# Editing a nanobody against a Streptomyces CUB domain-containing protein

Our target was a CUB domain-containing protein from Streptomyces, possibly just one domain of it.

Target sequence: MTATAAKTTAVKCKGGCGRTLTSAKSIALGYGPTCARKAGITPAPKKPAPTYRMWKERCGWCVQTEDGRGYYGLAYVSALAFADRFERQGLRRAVGLAT

Starting nanobody, numbered sequentially like the target: QVQLVESGGGLVQAGGSLRLSCAASGFTSFGALRAWYRQAPGKEREWVAAINDVDSAPRYADSVKGRFTISRDNAKNTVYLQMNSLKPEDTAVYYCNVREWRDSYGYTDYWGQGTQVTVSA

Co-folded model of the target and the binder:
Amino acid sequence: MTATAAKTTAVKCKGGCGRTLTSAKSIALGYGPTCARKAGITPAPKKPAPTYRMWKERCGWCVQTEDGRGYYGLAYVSALAFADRFERQGLRRAVGLAT
Amino acid sequence: QVQLVESGGGLVQAGGSLRLSCAASGFTSFGALRAWYRQAPGKEREWVAAINDVDSAPRYADSVKGRFTISRDNAKNTVYLQMNSLKPEDTAVYYCNVREWRDSYGYTDYWGQGTQVTVSA
């Protein structure tokens, strides 16, 4: 199989320290906490807990997580299985979002 | 750079068969969805078939179900569309589509240049 994992987000700190940023907070800022404090950079408002969404298109059911995992053209039961898995991982279903 | 190359189109008599291929390169993320769309002159582009890289469950538009088969070869990063029992109504430019999922509910759709399929009566 050529596809083995969902995309993850990792960003290098812009402050020149070379640190890889892995938290959502640091990634949103582009700086680690120490570099942000020294630069006087205020974090953006906290993002809510990660979510996922599930919707239907002509090709079938789709699910997408906020962190860039996505599946398209699923049977309904498969989409529900992904939703259950995501909820066990701590994601909540996005309600009322249209994207 | 992301590239999609369709091939296999041509002229065929009704009842005939063609096999389309779509070779993909340059993708940087896992989970890309593969699909075929088609567009006849004067009509909107319509979805034909899709296959995902998770459960490998192919999906088809009603107009092609039972006649077309989508498949993929992950080693070659290539998606195929076997088209049997072709009808003049199948005449269209066929496009390969790949959707690459992104953070924050984003995605990017990539399209090939298209390959012409013409089915004569």

Every structure and binding outcome here came from computational prediction, and none was measured.

## Design 1: p.Arg99Leu/p.Arg102Val

We began by replacing two arginines in the binder's CDR3 with hydrophobic residues. Neither had known contacts, because the starting nanobody could not be placed reliably on the target.

The variant was predicted to bind less strongly. Its placement was just as uncertain, so contacts offered no explanation. The starting sequence remained our working design, the best so far.

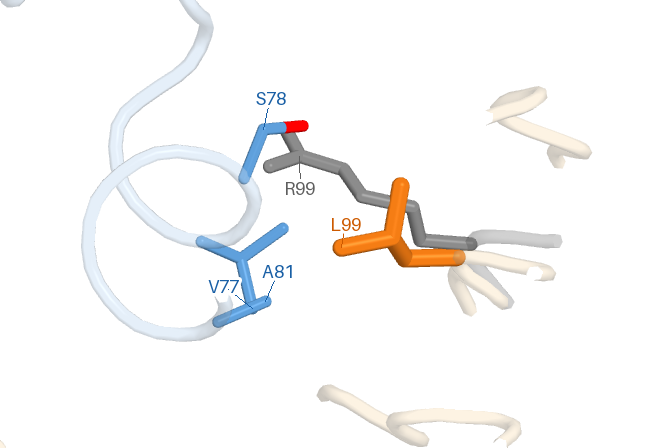
The p.Arg99Leu edit with the old binder overlaid on the new pose, showing the old side chain in gray, the new in orange, and target Val77, Ser78 and Ala81 in blue. Throughout, dashed lines are the polar contacts of just the one model drawn; only those that persist from model to model count as bonds in the text.

## Design 2: p.Asp55Glu

Next, binder Asp55 in CDR2, also without known contacts, grew by one methylene group.

With glutamate swapped in, the nanobody ended up a stronger predicted binder and became the working design. A credible pose appeared, with Glu55 grazing Ser78 on a target helix. The extra reach may have helped, though so faint a contact hardly explained the gain.

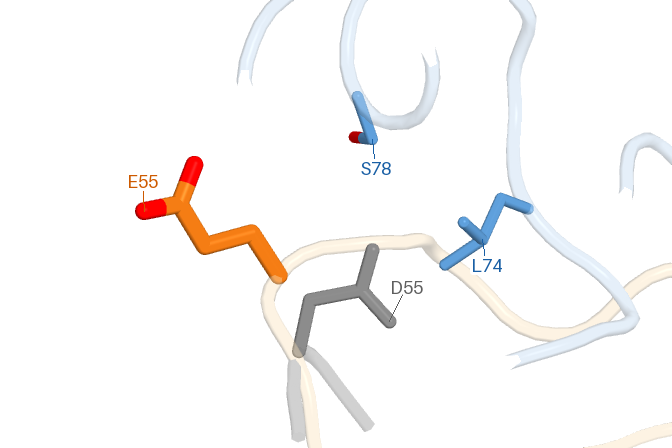
The p.Asp55Glu edit beside target Leu74 and Ser78.

## Design 3: p.Val54Phe/p.Ala57Asn

Both edits fell in CDR2. Val54 had rested against target Tyr71 and Phe82, while Ala57 had no consistent partner.

Relative to the working design, predicted affinity was sharply lowered, and we dropped the pair. No dependable pose remained. Phenylalanine may have been too bulky beside two aromatic rings, but Asn57 could also have contributed.

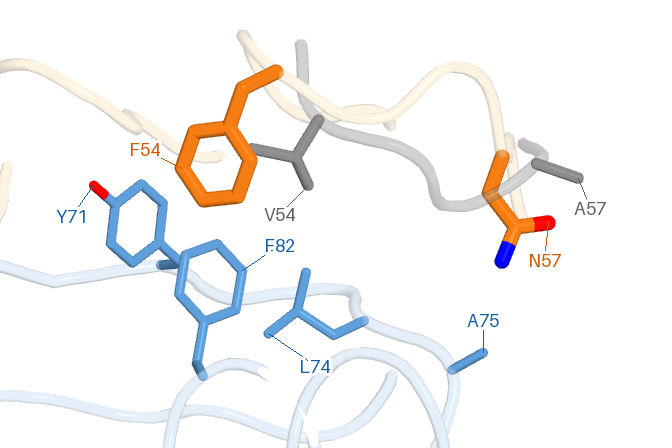
The p.Val54Phe/p.Ala57Asn edits overlaid on the earlier pose, with target Tyr71, Leu74 and Phe82.

## Design 4: p.Tyr105Asp

Now to Tyr105 in CDR3. It had lain against target Thr51, Tyr52, Arg53, Gln64, Thr65 and Glu66, hydrogen-bonding to Thr51 and to the backbone of both Thr51 and Tyr52.

Think of this edit as a large downgrade to predicted binding. The pose became unreliable, and we kept tyrosine. Aspartate presumably could neither cover that broad surface nor reach the same hydrogen-bond partners.

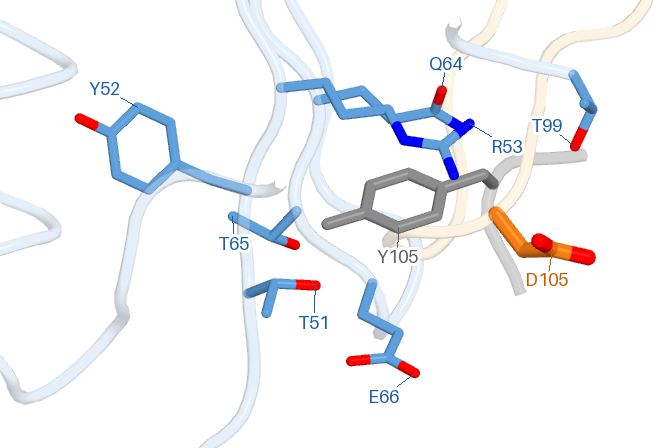
The p.Tyr105Asp edit overlaid on the earlier pose, with target Thr51 to Arg53 and Gln64 to Glu66.

## Design 5: p.Arg59Ile/p.Arg102Gln

Binder Arg59, in CDR2, had hydrogen-bonded to the backbone of target Cys59. Binder Arg102 had used its own backbone to bond with target Gln64.

This variant probably bound far less strongly, according to the prediction, and was discarded. It had no trustworthy pose. Isoleucine's side chain cannot donate a hydrogen bond, which suggested one cause, although two positive charges had gone at once.

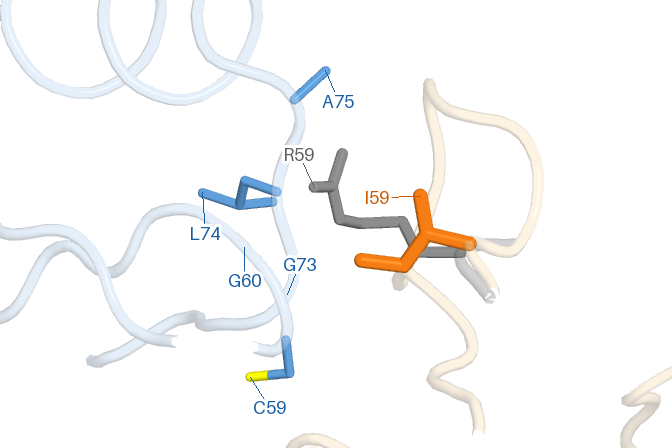
The p.Arg59Ile edit overlaid on the earlier pose, near target Cys59, Gly73 and Leu74.

## Design 6: p.Asn52Ser/p.Trp101Gly/p.Ser104Tyr

In CDR2, Asn52 had bonded to the backbone of target Gly73. In CDR3, Trp101 had covered target Trp55, Gln64 and Gly70 through Tyr72, also bonding to the Gly70 backbone. Binder Ser104 had shared a main-chain hydrogen bond with target Glu66.

Swapping in all three left a much weaker predicted binder, with no settled pose, and we kept none. Glycine may have both emptied the contact and loosened the loop, but the edits could not be separated.

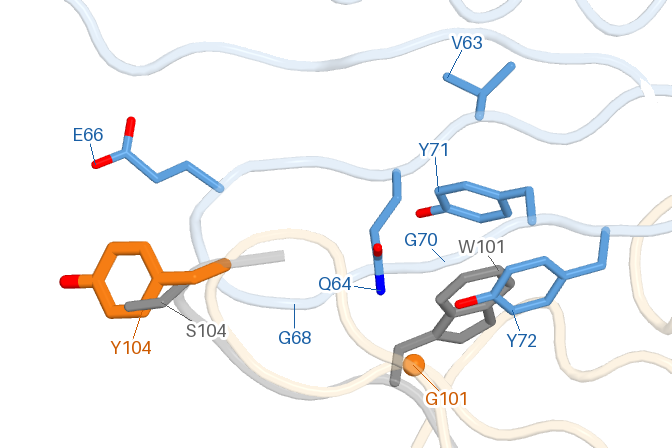
The p.Trp101Gly/p.Ser104Tyr edits near target Gln64, Glu66 and Gly70 to Tyr72.

## Design 7: p.Glu100Gln

Consider removing the charge from CDR3's Glu100, which had made no lasting target contact.

Predicted affinity was lowered, so the working design stood. Gln100 found no partner either. Binder Trp101 gained contact with target Gly68 and Arg69, but binder Leu33 and Arg99 lost their backbone hydrogen bonds to target Tyr72. The effect seemed indirect, perhaps through loop shape.

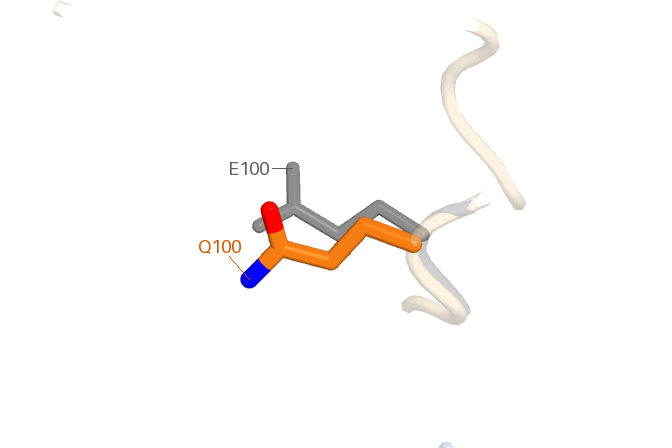
The p.Glu100Gln edit, with no target residue close enough to draw.

## Design 8: p.Arg99Tyr/p.Tyr105Asn

Binder Arg99 had formed a salt bridge with target Glu57, besides leaning on target Tyr72 and bonding to it through its own backbone. Binder Tyr105 had spanned target Thr51 to Arg53 and Gln64 to Glu66.

The pair amounted to a severe downgrade in modelled binding and was set aside. No reliable pose survived, plausibly because a complementary charge and a broad ring had both been removed.

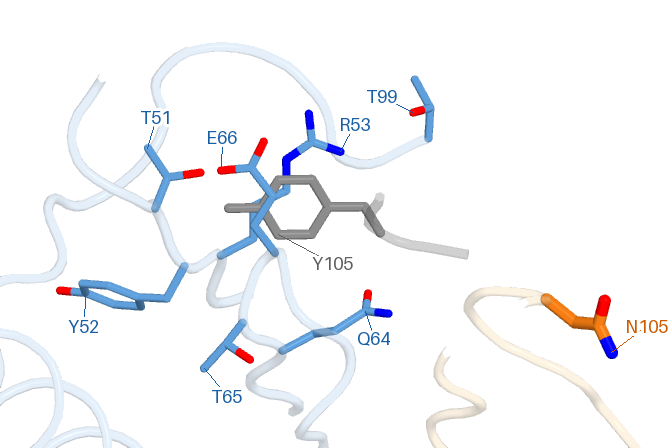
The p.Tyr105Asn edit overlaid on the earlier pose, with target Thr51 to Arg53 and Gln64 to Glu66.

## Design 9: p.Asn97Leu/p.Asp103Asn

Also in CDR3, Asn97 had hydrogen-bonded to target Tyr72, and Asp103 had sat against target Asp67.

The variant was expected to bind less strongly, and we left it behind. The pose shifted, Leu97 had no steady partner, and Asn103 only brushed target Gly68. Binder Ala32 and Tyr107 gained packing on target Tyr72, but apparently not enough to replace the hydrogen bonds lost there by binder positions 33, 97 and 99.

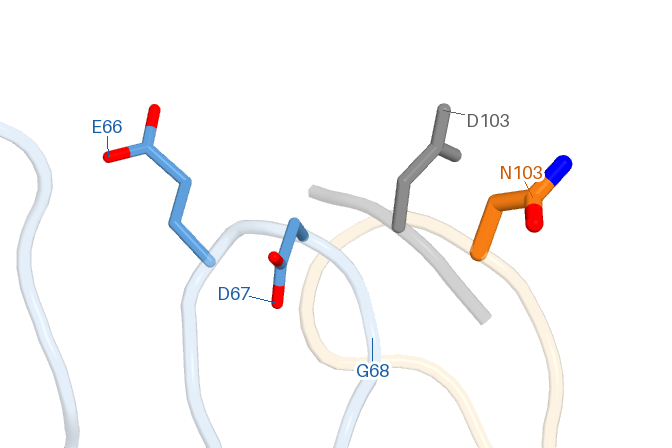
The p.Asp103Asn edit beside target Glu66, Asp67 and Gly68.

## Design 10: p.Leu33Trp/p.Asn97Met

Leu33, in CDR1, had nestled against target Cys59, Tyr72 and Gly73. Both its backbone and binder Asn97 had hydrogen-bonded to that tyrosine.

With these swapped in, the nanobody became a far weaker predicted binder, so neither stayed. The pose was no longer credible. Tryptophan may have crowded the site, while methionine gave up the polar amide.

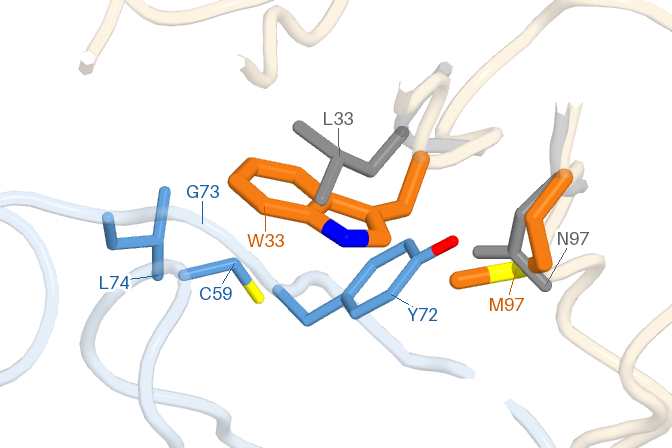
The p.Leu33Trp/p.Asn97Met edits overlaid on the earlier pose, with target Cys59, Tyr72 and Gly73.

## Design 11: p.Glu100Gln/p.Trp101Pro

Consider glutamine at binder position 100 again, now alongside proline at 101. Glu100 had lacked a partner, whereas Trp101 had covered target Trp55, Gln64 and Gly70 through Tyr72.

Predicted affinity was raised, giving us a new working design. The pose shifted, with Pro101 on target Gly70 and Tyr72, and Gln100 grazing Tyr72. Binder Gly31 replaced Leu33 in bonding to that tyrosine, while binder Val54 and Arg59 engaged target Leu74. Since glutamine alone had fared worse, proline appeared to make the difference, perhaps by stiffening CDR3.

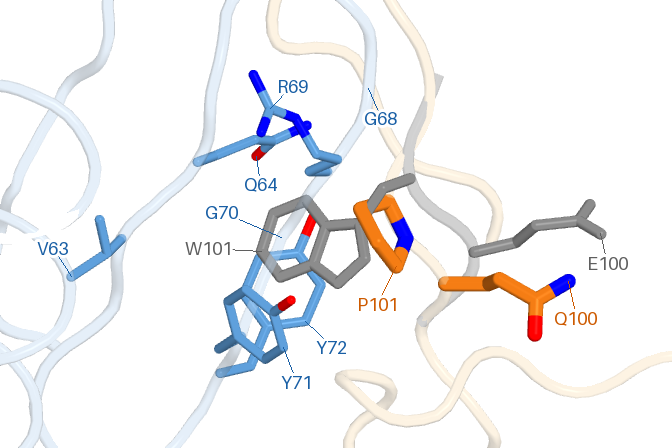
The p.Glu100Gln/p.Trp101Pro edits near target Gln64 and Gly68 to Tyr72.

## Design 12: p.Ser104Asp/p.Gly106His

Both CDR3 residues had hydrogen-bonded through their backbones, Ser104 to target Glu66 and Gly106 to target Gln64.

Think of this pair as a downgrade to computed binding, which we did not keep. Both bonds persisted, but Asp104 brought negative charge close to target Glu66, and binder Gly31 lost its bond to target Tyr72. Repulsion was a plausible cause, though histidine's share was unknown.

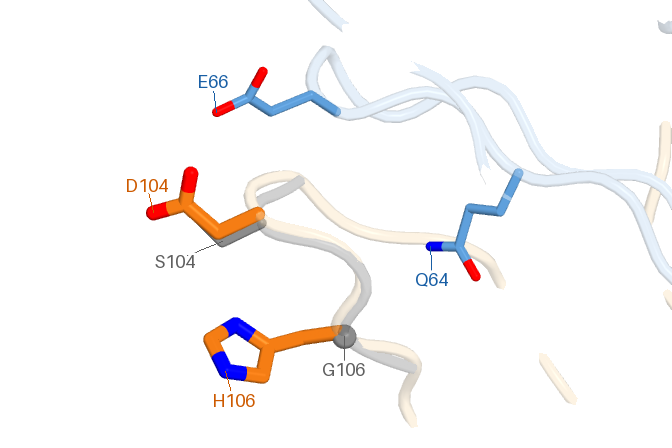
The p.Ser104Asp/p.Gly106His edits beside target Gln64 and Glu66.

## Design 13: p.Tyr107Ser

Further along CDR3, Tyr107 had only skimmed target Tyr72.

The serine variant was predicted to bind about as strongly, leaving the working design unchanged. Ser107 skimmed the same residue, suggesting that the ring had added little. Binder Val54 traded target Leu74 for Tyr71, and the Gly31 bond disappeared, without evident net cost.

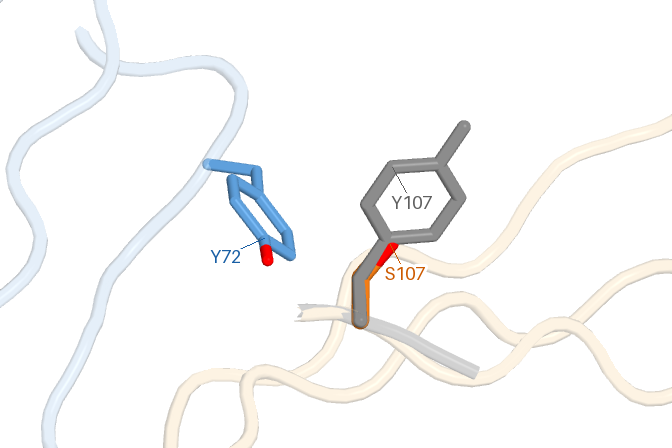
The p.Tyr107Ser edit beside target Tyr72.

## Design 14: p.Glu55Asp/p.Pro101Tyr

By now, binder Glu55 lay against target Leu74 and hydrogen-bonded to Ser78 and the Ala75 backbone. Binder Pro101 rested on target Gly70 and Tyr72.

Swapping in both produced a much weaker predicted binder, which we dropped. Asp55 preserved glutamate's contacts. Tyr101 met target Gln64 and Gly70 but not Tyr72, and binder Gly31 and Arg102 lost backbone hydrogen bonds. That cast suspicion on losing proline, although aspartate had also been the poorer residue in design 2.

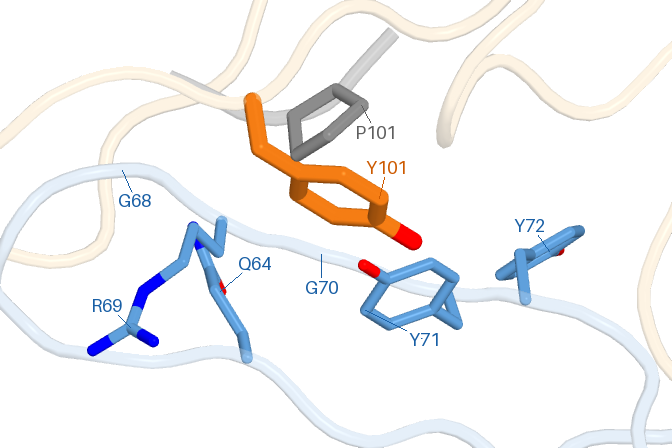
The p.Pro101Tyr edit near target Gln64, Gly70 and Tyr72.

## Design 15: p.Phe30Glu/p.Tyr107Ser

Consider serine at binder position 107 once more, paired with glutamate in CDR1. Phe30 had just grazed target Tyr71, as Tyr107 had target Tyr72.

Modelled affinity rose, and this became the working design. Glu30 settled against target Tyr71 and Ser107 against Tyr72, while binder Val54 left target Leu74 and Phe82 for Tyr71. Serine alone had been neutral, which pointed to glutamate, at least in this pairing. Its flexible chain may have fitted the ring better.

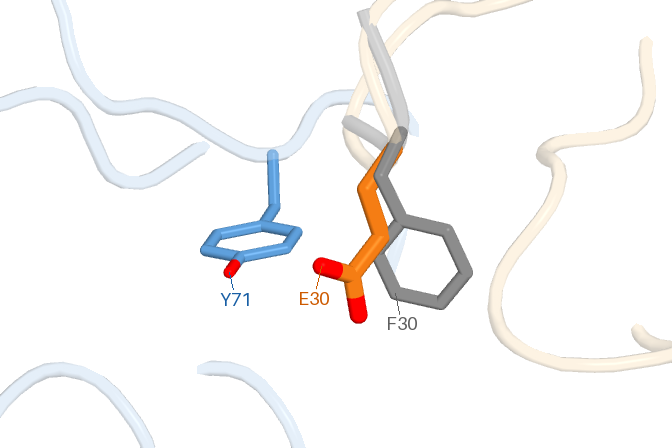
The p.Phe30Glu edit beside target Tyr71.

## Design 16: p.Arg99Gly

This edit removed the side chain of binder Arg99, which had still paired with target Glu57 and leaned on Tyr72.

It was a major downgrade to predicted binding, with no reliable pose, so arginine stayed. Lost charge pairing and packing were likely causes, and glycine may also have loosened CDR3.

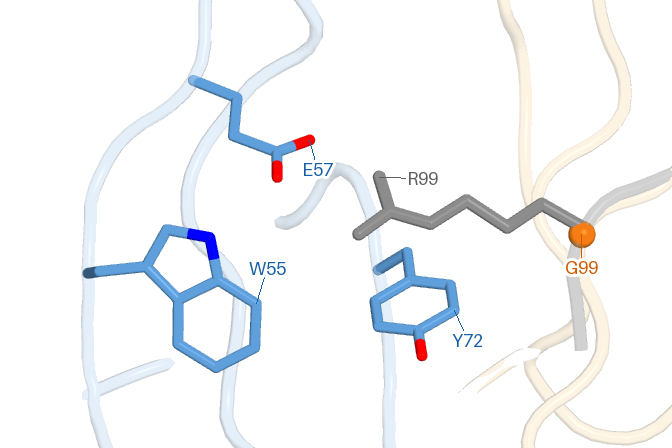
The p.Arg99Gly edit overlaid on the earlier pose, with target Trp55, Glu57 and Tyr72.

## Design 17: p.Asn52Ile/p.Glu55Leu

Two polar CDR2 residues became hydrophobic. Asn52 had bonded to the backbone of target Tyr72 and Gly73, and Glu55 to target Ser78 and the Ala75 backbone.

The variant was computed to bind far less strongly and was rejected. Ile52 touched target Leu74, and Leu55 scarcely reached Ser78. That modest packing apparently could not replace the hydrogen bonds.

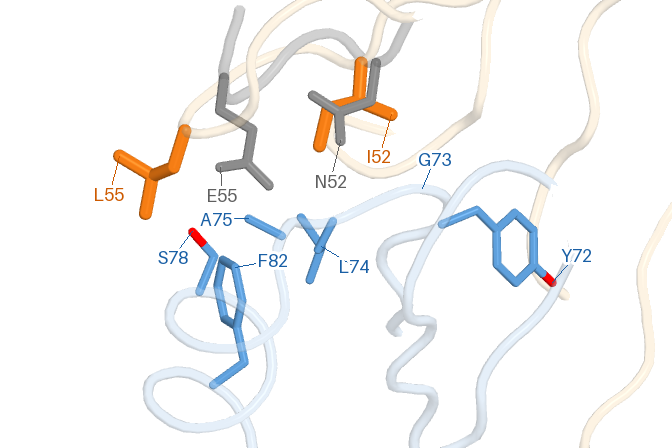
The p.Asn52Ile/p.Glu55Leu edits near target Tyr72 to Ala75 and Ser78.

## Design 18: p.Asn52Ser/p.Asp103Pro/p.Gly106Thr

Binder Asn52 had bonded to the target backbone at Tyr72 and Gly73. In CDR3, Asp103 had sat against target Asp67, and the Gly106 backbone had bonded to target Gln64.

With all three swapped in, we ended up with a stronger predicted binder and carried it forward. Ser52 kept the Tyr72 bond and rested on Gly73, Pro103 covered target Asp67 and Gly68, and Thr106 retained the Gln64 bond. A stiffer loop with one less acid facing Asp67 may have helped, but no edit could be credited individually.

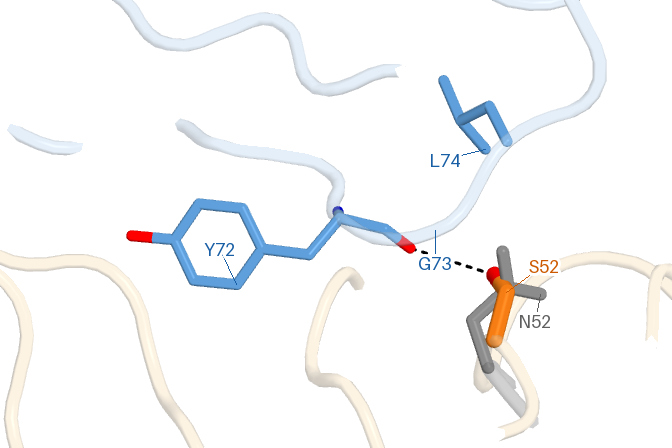
The p.Asn52Ser edit beside target Tyr72, Gly73 and Leu74.

## What this target wants from a binder

Design 18 was the best overall, predicted to bind far better than the start, though its interface was only moderately certain. It carried p.Phe30Glu/p.Asn52Ser/p.Asp55Glu/p.Glu100Gln/p.Trp101Pro/p.Asp103Pro/p.Gly106Thr/p.Tyr107Ser.

Final sequence: QVQLVESGGGLVQAGGSLRLSCAASGFTSEGALRAWYRQAPGKEREWVAAISDVESAPRYADSVKGRFTISRDNAKNTVYLQMNSLKPEDTAVYYCNVRQPRPSYTSTDYWGQGTQVTVSA

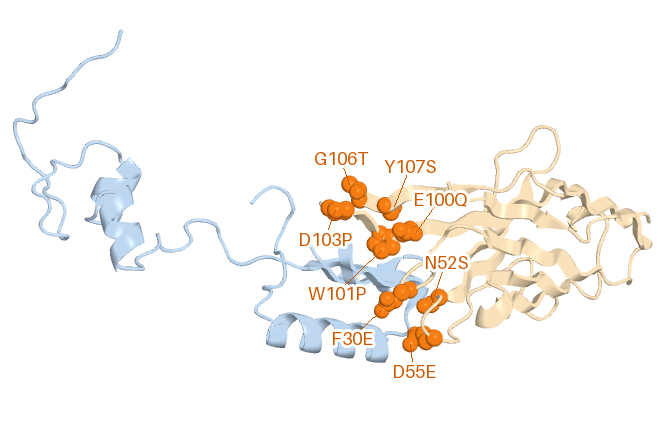
The whole final complex, with the target pale blue, the binder pale orange, and side chains differing from the start as orange spheres.

The clearest preferences in the predictions were two binder residues in CDR3: a positive Arg99 opposite target Glu57, and the broad, hydrogen-bonding Tyr105 across target Thr51 to Arg53 and Gln64 to Glu66. The predictions also favored proline at 101 and, within a combination, at 103. Binder positions 102, 104 and 106 gripped target Gln64 and Glu66 through their backbones.

Target Tyr71 and Tyr72 formed the other hub. The favored design met them with binder Glu30, Leu33, Val54 and Ser107, plus a main-chain bond from Gly31. Along target Tyr72 to Ser78, the predictions preferred hydrogen-bonding side chains, namely binder Ser52, Glu55 and Arg59. Binder Leu33, Ala50, Arg59 and framework Trp47 surrounded target Cys59.

What the predictions disfavored most clearly was stripping binder Arg99 or shrinking Tyr105. With less certainty, since these edits came in combinations, they also argued against large aromatics at binder positions 33 and 54, hydrophobic replacements at 52, 55, 59 and 97, and an acid at 104 facing target Glu66.